User: The target is a PhoH-like protein from Bacillota.

Target sequence: MQTIVIEFDSLDQMTQIFGPFDSNIKLIEKTLPVTITGQGDRVKVTGEEGAAQKAAQVLETLKKMRDNHEIVNENVVSQAIDLVDDGAADEAVMVMKDVITLTNKGKPVKCKTIGQRNYINAIKDHAVTICIGPAGTGKTYLAIAMAVDALKREEISRIILTRPAVEAGEHLGFLPGDLQSKVDPYLRPLYDALFEMLGEESFNRNLERGIIEVAPLAYMRGRTLNNSFVILDEAQNASLEQMFMVLTRLGEGSKIIVTGDVTQVDLMDRASGLERSAMILKDVDGIAISRLSNRDVVRHKLVRDIIKAFENYREKEDIKQRRKTDDTEHRRRSSHSRRIGLQKNHS

Starting minibinder: MSEEEKYAVWNKHLEELEEIAKKYGLSRMEHFLFMFYFYNLIKAKGVTEEQLDALSRGEDNEEVERLIREALEEAVENILRRKRRR

In silico complex, binder last:
């Protein structure tokens, strides 16, 4: 058990960080196994050494946010906890303040994790970025935000959104009258992100002028893509030859962002063109491989609470099951260990 | 061999798609849907990515070119039916 003391500049600062009805402090105590108590303008954090240090780092981050006149609400607290858990305490304030672009309604688009920030920095620093991560990490959404920002700053003249075919399999073509219903859900997320950032009028104008282009991957053949921000989405569906084809279309003043979802690395001969390309290109200057994980999945607060509740239930069931299994295994092991020496492993 | 010579057959098909979009007054989004329909029909007819790459390198293949033309005709009819329903 460790106790760490955090001193605040004033009771007013303390009150703003604690939140209404101490909700921010309660969120920290709930998420990290610590007890946080106030003592005038001091706060004591008590818990296991690792947990107490993390909670203290969270409180120091929130103090720095207030020193910069930032509002400290539950979302900010939750983000600070996640960043400290990821080992990014020193960078947490920068991550939470870094704005990529504004939506059409003026809402800032921000990175919410260190992994997302590293991904955005990779895009800034490289001509080609390959981003591999699960759904909900914002890999395509953030790439579109970067493209819109670059277009607004006139760093590029065109955005090209491309995807592999809807299905590399055989059966879509046998129902030609139904193709639009199968393609529209595939394209709608791209539309929605662009509408959010540009608004309907600007989006439609850019489409009609050819400033924004949405096309199947096969249509990149024979082109040189100059002054363009190119986003290849759903790249797990691209073959290695398709990846080579599109990456060799890179022209002057352009960036290519490749996004895809591969939850597990398979054997090389079973790997998608995306994963194989990442392996081939990892040491090429000017190309970045960015990997996002489940830690980068941004979830609504209620969804996090639901997941936590189910995890707590499973943990109680695992403890109950482990005690039951240990008792049975103990009796069996006592008679069997003289013969074979089995050991049961719980994880 | 120049890039243009390697992709001459494929570029011709892309030019035909643009001409069709203009001829029938397709919006840019309808044009993008038309491109997806056409590509899916090509794949449904059994044309592989390797065959498309070979064609784009200038390697003649009369059977592949025939299948691509059939797919184009089907895609035109399909998108025109959808446009009339609107």
């Amino acid at each position: 058990m460790q106790t760490i003391v955090i001193e605040f500049d004033s009771l007013d600062q303390m009150t703003q960080i604690f939140g209404p009805f101490d909700s921010n402090i309660k969120l920290i105590e709930k998420t990290l196994p610590v007890t946080i108590t106030g003592q005038g303008d001091r706060v004591k954090v008590t818990g296991e050494e690792g947990a107490a240090q993390k909670a203290a780092q969270v409180l120091e981050t929130l103090k720095k946010m207030r020193d910069n006149h930032e509002i400290v609400n539950e979302n900010v607290v939750s983000q600070a906890i996640d960043l400290v858990d990821d080992g990014a305490a020193d960078e947490a304030v920068m991550v939470m303040k870094d704005v990529i672009t504004l939506t059409n309604k003026g809402k800032p688009v921000k990175c919410k994790t260190i992994g997302q920030r590293n991904y955005i920095n990779a895009i800034k620093d490289h001509a080609v970025t390959i981003c591999i991560g699960p759904a909900g990490t914002g890999k395509t959404y953030l790439a579109i935000a970067m493209a819109v920002d670059a277009l607004k700053r006139e760093e590029i003249s065109r955005i090209i959104l491309t995807r592999p075919a809807v299905e590399a399999g055989e059966h879509l073509g046998f129902l030609p009258g139904d193709l639009q219903s199968k393609v529209d859900p595939y394209l709608r997320p791209l539309y929605d992100a662009l509408f959010e950032m540009l608004g309907e009028e600007s989006f439609n104008r850019n489409l009609e002028r050819g400033i924004i282009e949405v096309a199947p991957l096969a249509y990149m053949r024979g082109r040189t893509l100059n002054n363009s921000f190119v986003i290849l989405d759903e790249a797990q569906n691209a073959s290695l030859e398709q990846m080579f084809m599109v990456l060799t279309r890179l022209g002057e003043g352009s960036k290519i962002i490749v996004t895809g979802d591969v939850t597990q690395v398979d054997l090389m001969d079973r790997a998608s063109g995306l994963e194989r390309s990442a392996m081939i290109l990892k040491d090429v200057d000017g190309i970045a491989i960015s990997r996002l994980s489940n830690r980068d999945v941004v979830r609504h607060k209620l969804v996090r609470d639901i997941i936590k509740a189910f995890e707590n239930y499973r943990e109680k069931e695992d403890i109950k099951q482990r005690r039951k299994t240990d008792d049975t295994e103990h009796r069996r092991r006592s008679s069997h260990s003289r013969r074979i020496g089995l050991q049961k492993n719980h994880s | 061999m120049s890039e243009e010579e390697k992709y001459a057959v494929w570029n011709k098909h892309l030019e035909e798609l643009e001409e069709i979009a203009k001829k029938y007054g397709l919006s840019r989004m309808e044009h993008f849907l038309f491109m997806f329909y056409f590509y899916n029909l090509i794949k449904a007819k059994g044309v592989t990515e390797e065959q498309l790459d070979a064609l784009s390198r200038g390697e003649d293949n009369e059977e592949v070119e025939r299948l691509i033309r059939e797919a184009l005709e089907e895609a035109v009819e399909n998108i025109l039916r959808r446009k009339r329903r609107r």

Model: All structures and binding effects discussed here are model predictions, not experimental findings.

User: The first step changes the binder by D53→E/N78→T, in helices 3 and 4. Does this variant show enhanced predicted affinity over the start?

Model: The start has no reliable pose, so neither old residue has assignable contacts. Predicted affinity is comparable. Lengthening one acid and exchanging one polar side chain for another leaves the pose unresolved, and the start remains the incumbent.

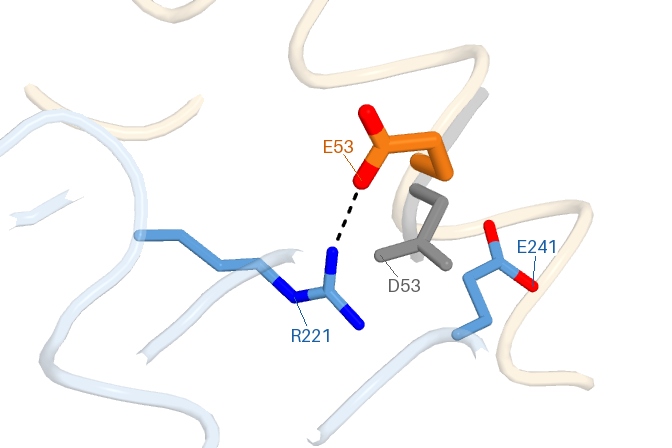
D53→E with target R221 and E241, showing the old side chain in gray, the new one in orange and target residues in blue. The close-ups each come from a single predicted structure, whose polar contacts are dashed; only those that persist from model to model count as bonds in the text.

User: Is the interaction likely to be reinforced by Y39→M/E49→S, in helices 2 and 3, whose partners are also uncertain?

Model: No, it is likely left as is. Trading a ring for a flexible chain and removing a charge yields no dependable pose, so the incumbent stays.

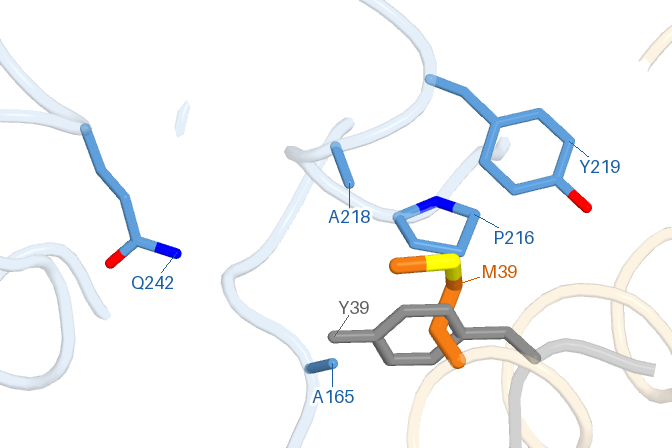
Y39→M with target A165, P216, A218, Y219 and Q242.

User: How does N11→D/M35→K, in helices 1 and 2, affect the thermodynamic favourability of binding?

Model: It is predicted to go down, and the pair is dropped. Both changes add a charge, but with neither design reliably placed, contacts cannot explain the loss.

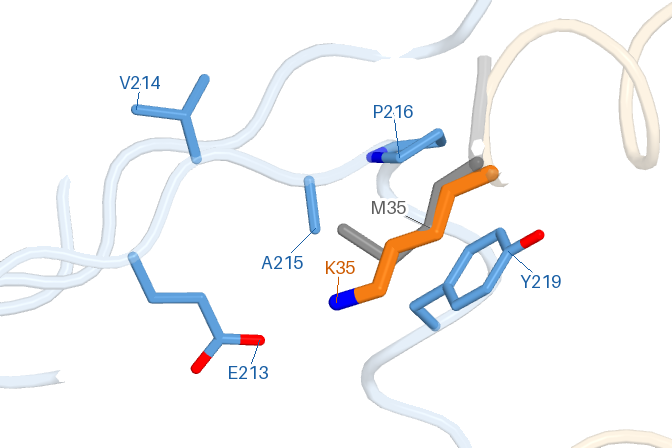
M35→K with target E213, V214, A215, P216 and Y219.

User: Does R28→Y/L52→W, in helices 2 and 3, enhance predicted affinity over the incumbent?

Model: No, predicted affinity is diminished. The two added aromatic side chains fail to settle the pose, and neither is kept.

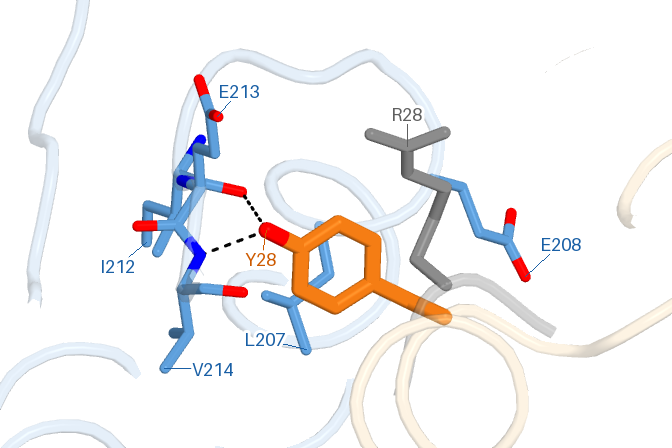
R28→Y with target L207, E208, I212, E213 and V214.

User: Is R28→L/D53→N, in the same two helices, likely to reinforce the interaction?

Model: No, it likely undermines it, so the start stands. Both steps that replace R28 lose ground, which may point to a role for arginine, but each includes a second change and lacks a trustworthy pose.

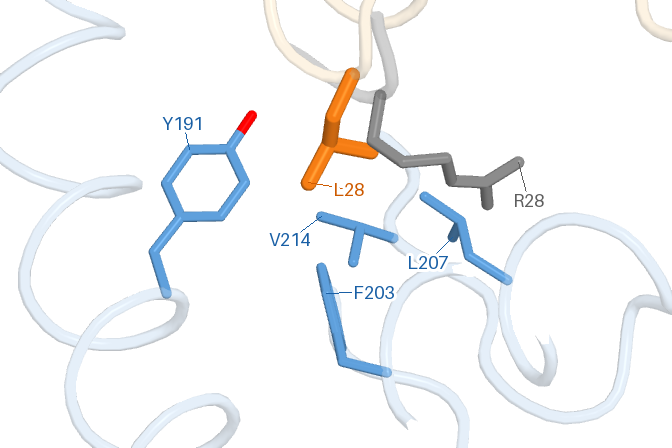
R28→L with target Y191, F203, L207 and V214, the old binder laid onto the new pose.

User: How is the favourability of binding affected by Y39→V alone, in helix 2?

Model: The tyrosine has no contacts that can be trusted. With valine, computed favourability goes up, and this becomes the incumbent. The binder now has a defined pose, with V39 against target P216, A218 and Y219. A compact hydrophobic side chain probably fits this patch better than bulky tyrosine or the longer methionine tried earlier.

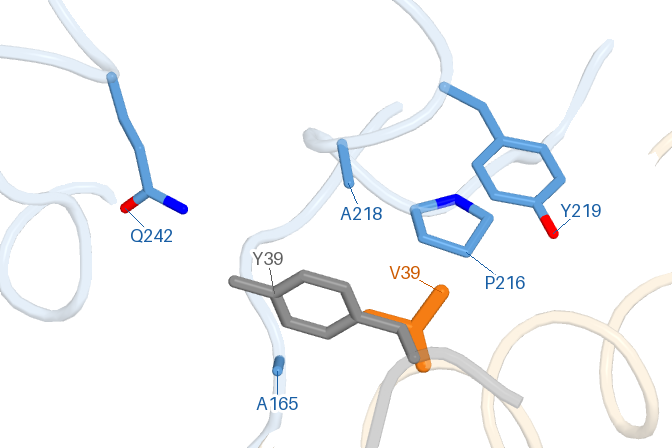
Y39→V with target A165, P216, A218, Y219 and Q242.

User: Next is F32→N/R85→E. F32, in helix 2, rests on target L207, E213 and V214, and R85, in helix 4, hydrogen-bonds to target Q180. Is predicted affinity enhanced?

Model: Yes, it is predicted to be greatly enhanced, and both changes carry forward. N32 keeps contact with target V214 and hydrogen-bonds to Y191, while E85 only grazes Q180. A small amide with a polar partner may suit this site better than a phenyl ring, though the two changes are not tested separately.

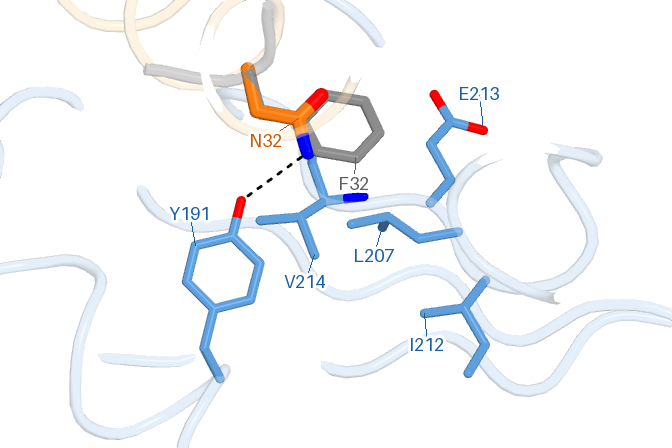
F32→N with target Y191, L207, I212, E213 and V214.

User: Is I42→Q/R82→Y likely to reinforce the interaction? I42, in helix 2, has no persistent target contact. R82, in helix 4, lies against target Q180 and D184, forming a salt bridge with the latter.

Model: Yes, it is likely reinforced by a wide margin, giving a new incumbent. Q42 brushes target Y219, and Y82 rests on D184. Elsewhere, binder W10 and L17 gain packing against target Y219, and binder N40 against V183. Binder E3 loses its salt bridge to target R249, W10 its hydrogen bond to the A218 backbone, and L33 its contact with L187. Better burial of Y219 may outweigh those losses, but neither change can be credited alone.

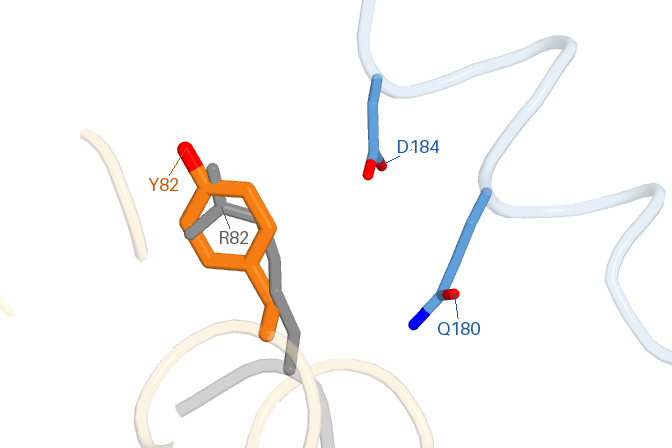
R82→Y with target Q180 and D184.

User: What does V39→Q/E49→D do to the favourability of binding? V39 sits on target P216, A218 and Y219, while E49 makes a salt bridge with target R221 and a hydrogen bond to Q242.

Model: It goes down sharply in the prediction, so the incumbent holds. Q39 touches target A165, P216 and A218 and hydrogen-bonds to the A218 backbone, but leaves Y219. D49 keeps both polar links while losing its packing against R221. Burying an amide in a hydrophobic patch plausibly costs more than the new bond repays, though the shorter acid may contribute.

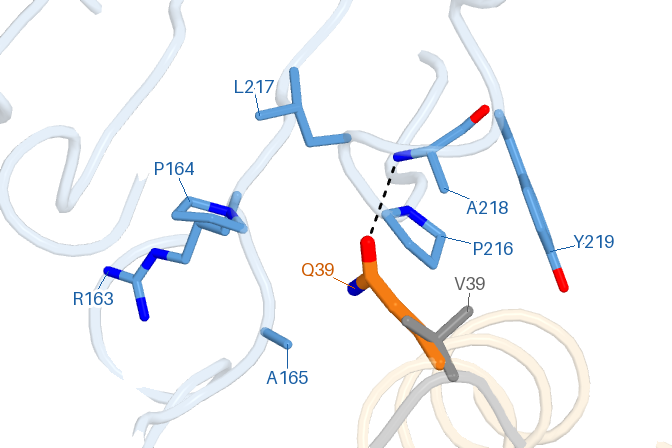
V39→Q with target A165, P216, A218, Y219 and nearby residues.

User: Does H13→Y/F36→W show enhanced predicted affinity? H13, in helix 1, skims target Y219, and F36, in helix 2, nestles among target R163, Y186, L187, A215 and P216.

Model: No, modelled affinity is greatly diminished, and neither change is kept. Y13 finds no stable partner. W36 retains those neighbours and adds a hydrogen bond to the target's V214 backbone, but binder N32, L33 and M35 lose contact with target V214, D184 and A215, respectively. The larger ring may wedge this stretch of helix away, although Y13 could also matter.

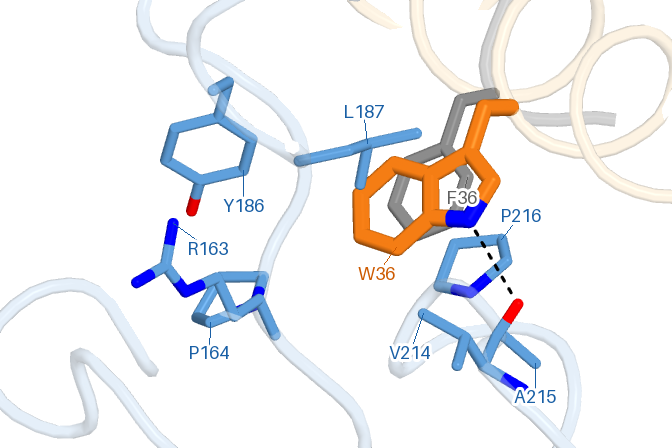
F36→W with target R163, P164, Y186, L187, V214, A215 and P216.

User: In helix 1, Y7 lies on target R221 and G222, and W10 on target Y219 and R221. Is Y7→L/W10→Q likely to reinforce the interaction?

Model: No, it is likely undermined severely, and the incumbent stays. L7 scarcely reaches target G222, and Q10 only grazes R221 and G222. Broad rings can lie flat against an arginine and the exposed backbone of a glycine, and the smaller replacements probably cannot cover this loop.

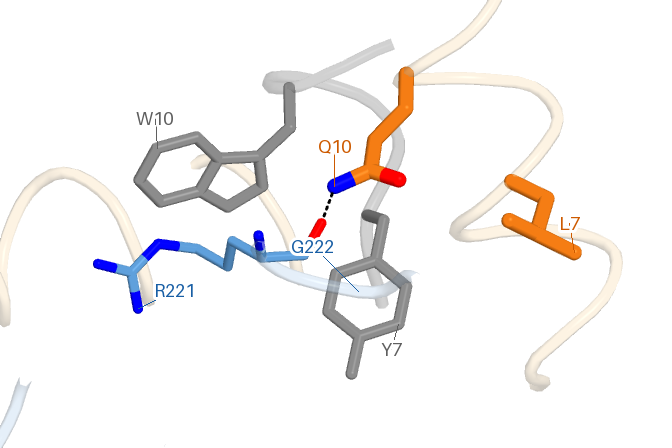
Y7→L/W10→Q with target R221 and G222, the old binder laid onto the new pose.

User: M35 contacts target A215, P216 and Y219. How does M35→L affect the favourability of binding?

Model: Computed favourability goes down steeply, so methionine stays. L35 keeps target P216 and Y219 but misses A215, and binder V39 loses target A218. New contacts elsewhere, including a salt bridge from binder D53 to target R221, do not compensate. Both side chains are hydrophobic, so shape is the likely cause: unbranched methionine can reach where leucine cannot.

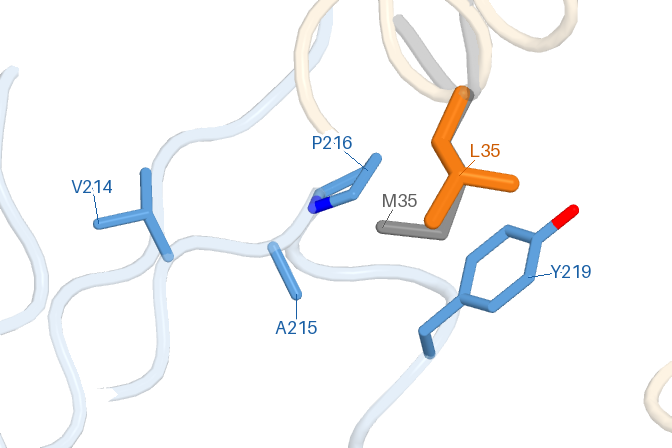
M35→L with target V214, A215, P216 and Y219.

User: Does Y7→F/L41→K enhance predicted affinity over the incumbent? Y7 covers target R221 and G222, and L41, in helix 2, meets target L179.

Model: No, it is predicted to be diminished, and the pair is dropped. F7 preserves the ring's contacts, but K41 has no lasting partner. Binder Y37 also loses target L179, while V39 and N40 lose A218 and V183. Uncovering hydrophobic L179 seems the likelier cause, though a role for the tyrosine hydroxyl is not excluded.

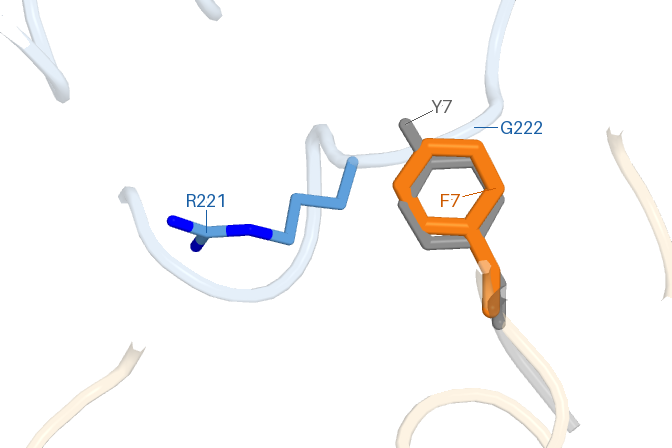
Y7→F with target R221 and G222.

User: Is A8→S/K43→V likely to reinforce the interaction? A8, in helix 1, has no regular target contact, and K43, in helix 2, forms a salt bridge with target E167.

Model: No, it is likely left as is, and the incumbent remains. S8 stays unengaged, V43 meets target A165, and binder N40 gains packing against target V166. The added packing may roughly offset the lost salt bridge.

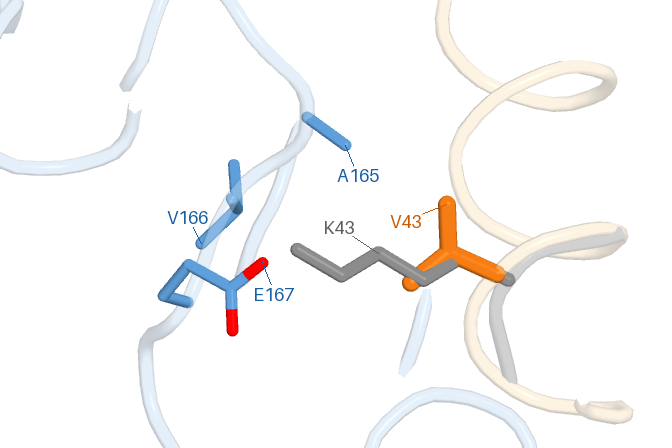
K43→V with target A165, V166 and E167.

User: How does Y7→E/L33→H affect the favourability of binding? Y7 rests on target R221 and G222, and L33, in helix 2, on target V183 and D184.

Model: It is predicted to fall a long way, so neither change is kept. The pose shifts, with E7 just skimming target G222, R223 and T224, and H33 retaining only V183. Binder M35 loses target A215, and binder Y37 loses V183 and its hydrogen bond to D184. Removing the ring at 7 and placing a polar group at 33 may both unseat the helices.

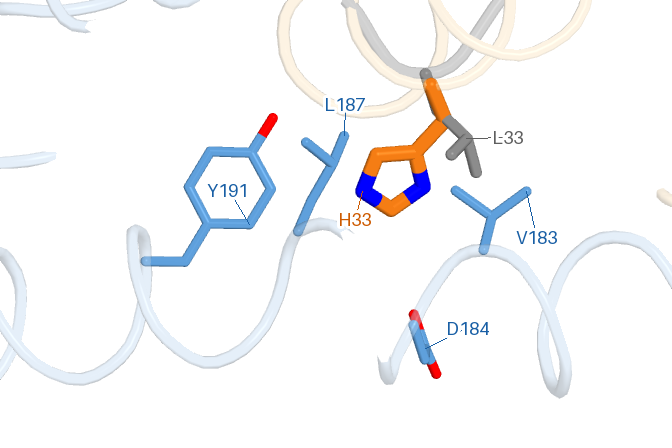
L33→H with target V183, D184, L187 and Y191.

User: Which design is best overall?

Model: The one carrying F32→N/Y39→V/I42→Q/R82→Y/R85→E. It is predicted to bind far better than the start, with a confidently modelled interface.

Final sequence: MSEEEKYAVWNKHLEELEEIAKKYGLSRMEHNLFMFYFVNLQKAKGVTEEQLDALSRGEDNEEVERLIREALEEAVENILRYKRER

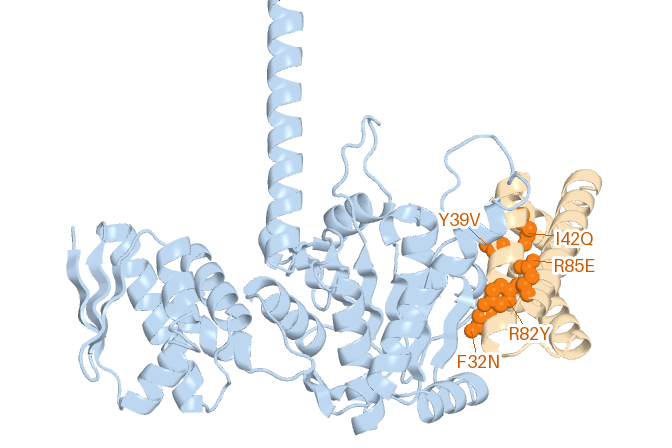
The final complex, with the target pale blue, the binder pale orange and side chains that differ from the start as orange spheres.

User: What does this target want from a binder?

Model: The predictions favour a closely fitted hydrophobic face on helix 2. That means phenylalanine at 36 among target R163, Y186, L187, A215 and P216, flexible methionine at 35 reaching A215, and compact valine at 39 on P216, A218 and Y219. Binder L33, Y37 and L41 extend this face along the target helix bearing L179, V183 and D184.

Polar residues are favoured where they have partners: binder N32 with target Y191, N40 with the V166 backbone, and E49 with R221 and Q242. On helix 1, aromatic rings at 7 and 10 cover target Y219, R221 and G222, with binder L14 and L17 helping to enclose Y219. From helix 4, Y82 adds packing against target D184. Binder positions 8 and 43 appear more tolerant.

The predictions argue against leucine at 35 and tyrosine at 39. Less directly, because the changes come in pairs, they also disfavour enlarging F36, removing the rings at 7 and 10, and putting polar or charged side chains at 33, 35, 39 or 41. An extra hydrogen bond or salt bridge does not appear to make up for disturbed packing.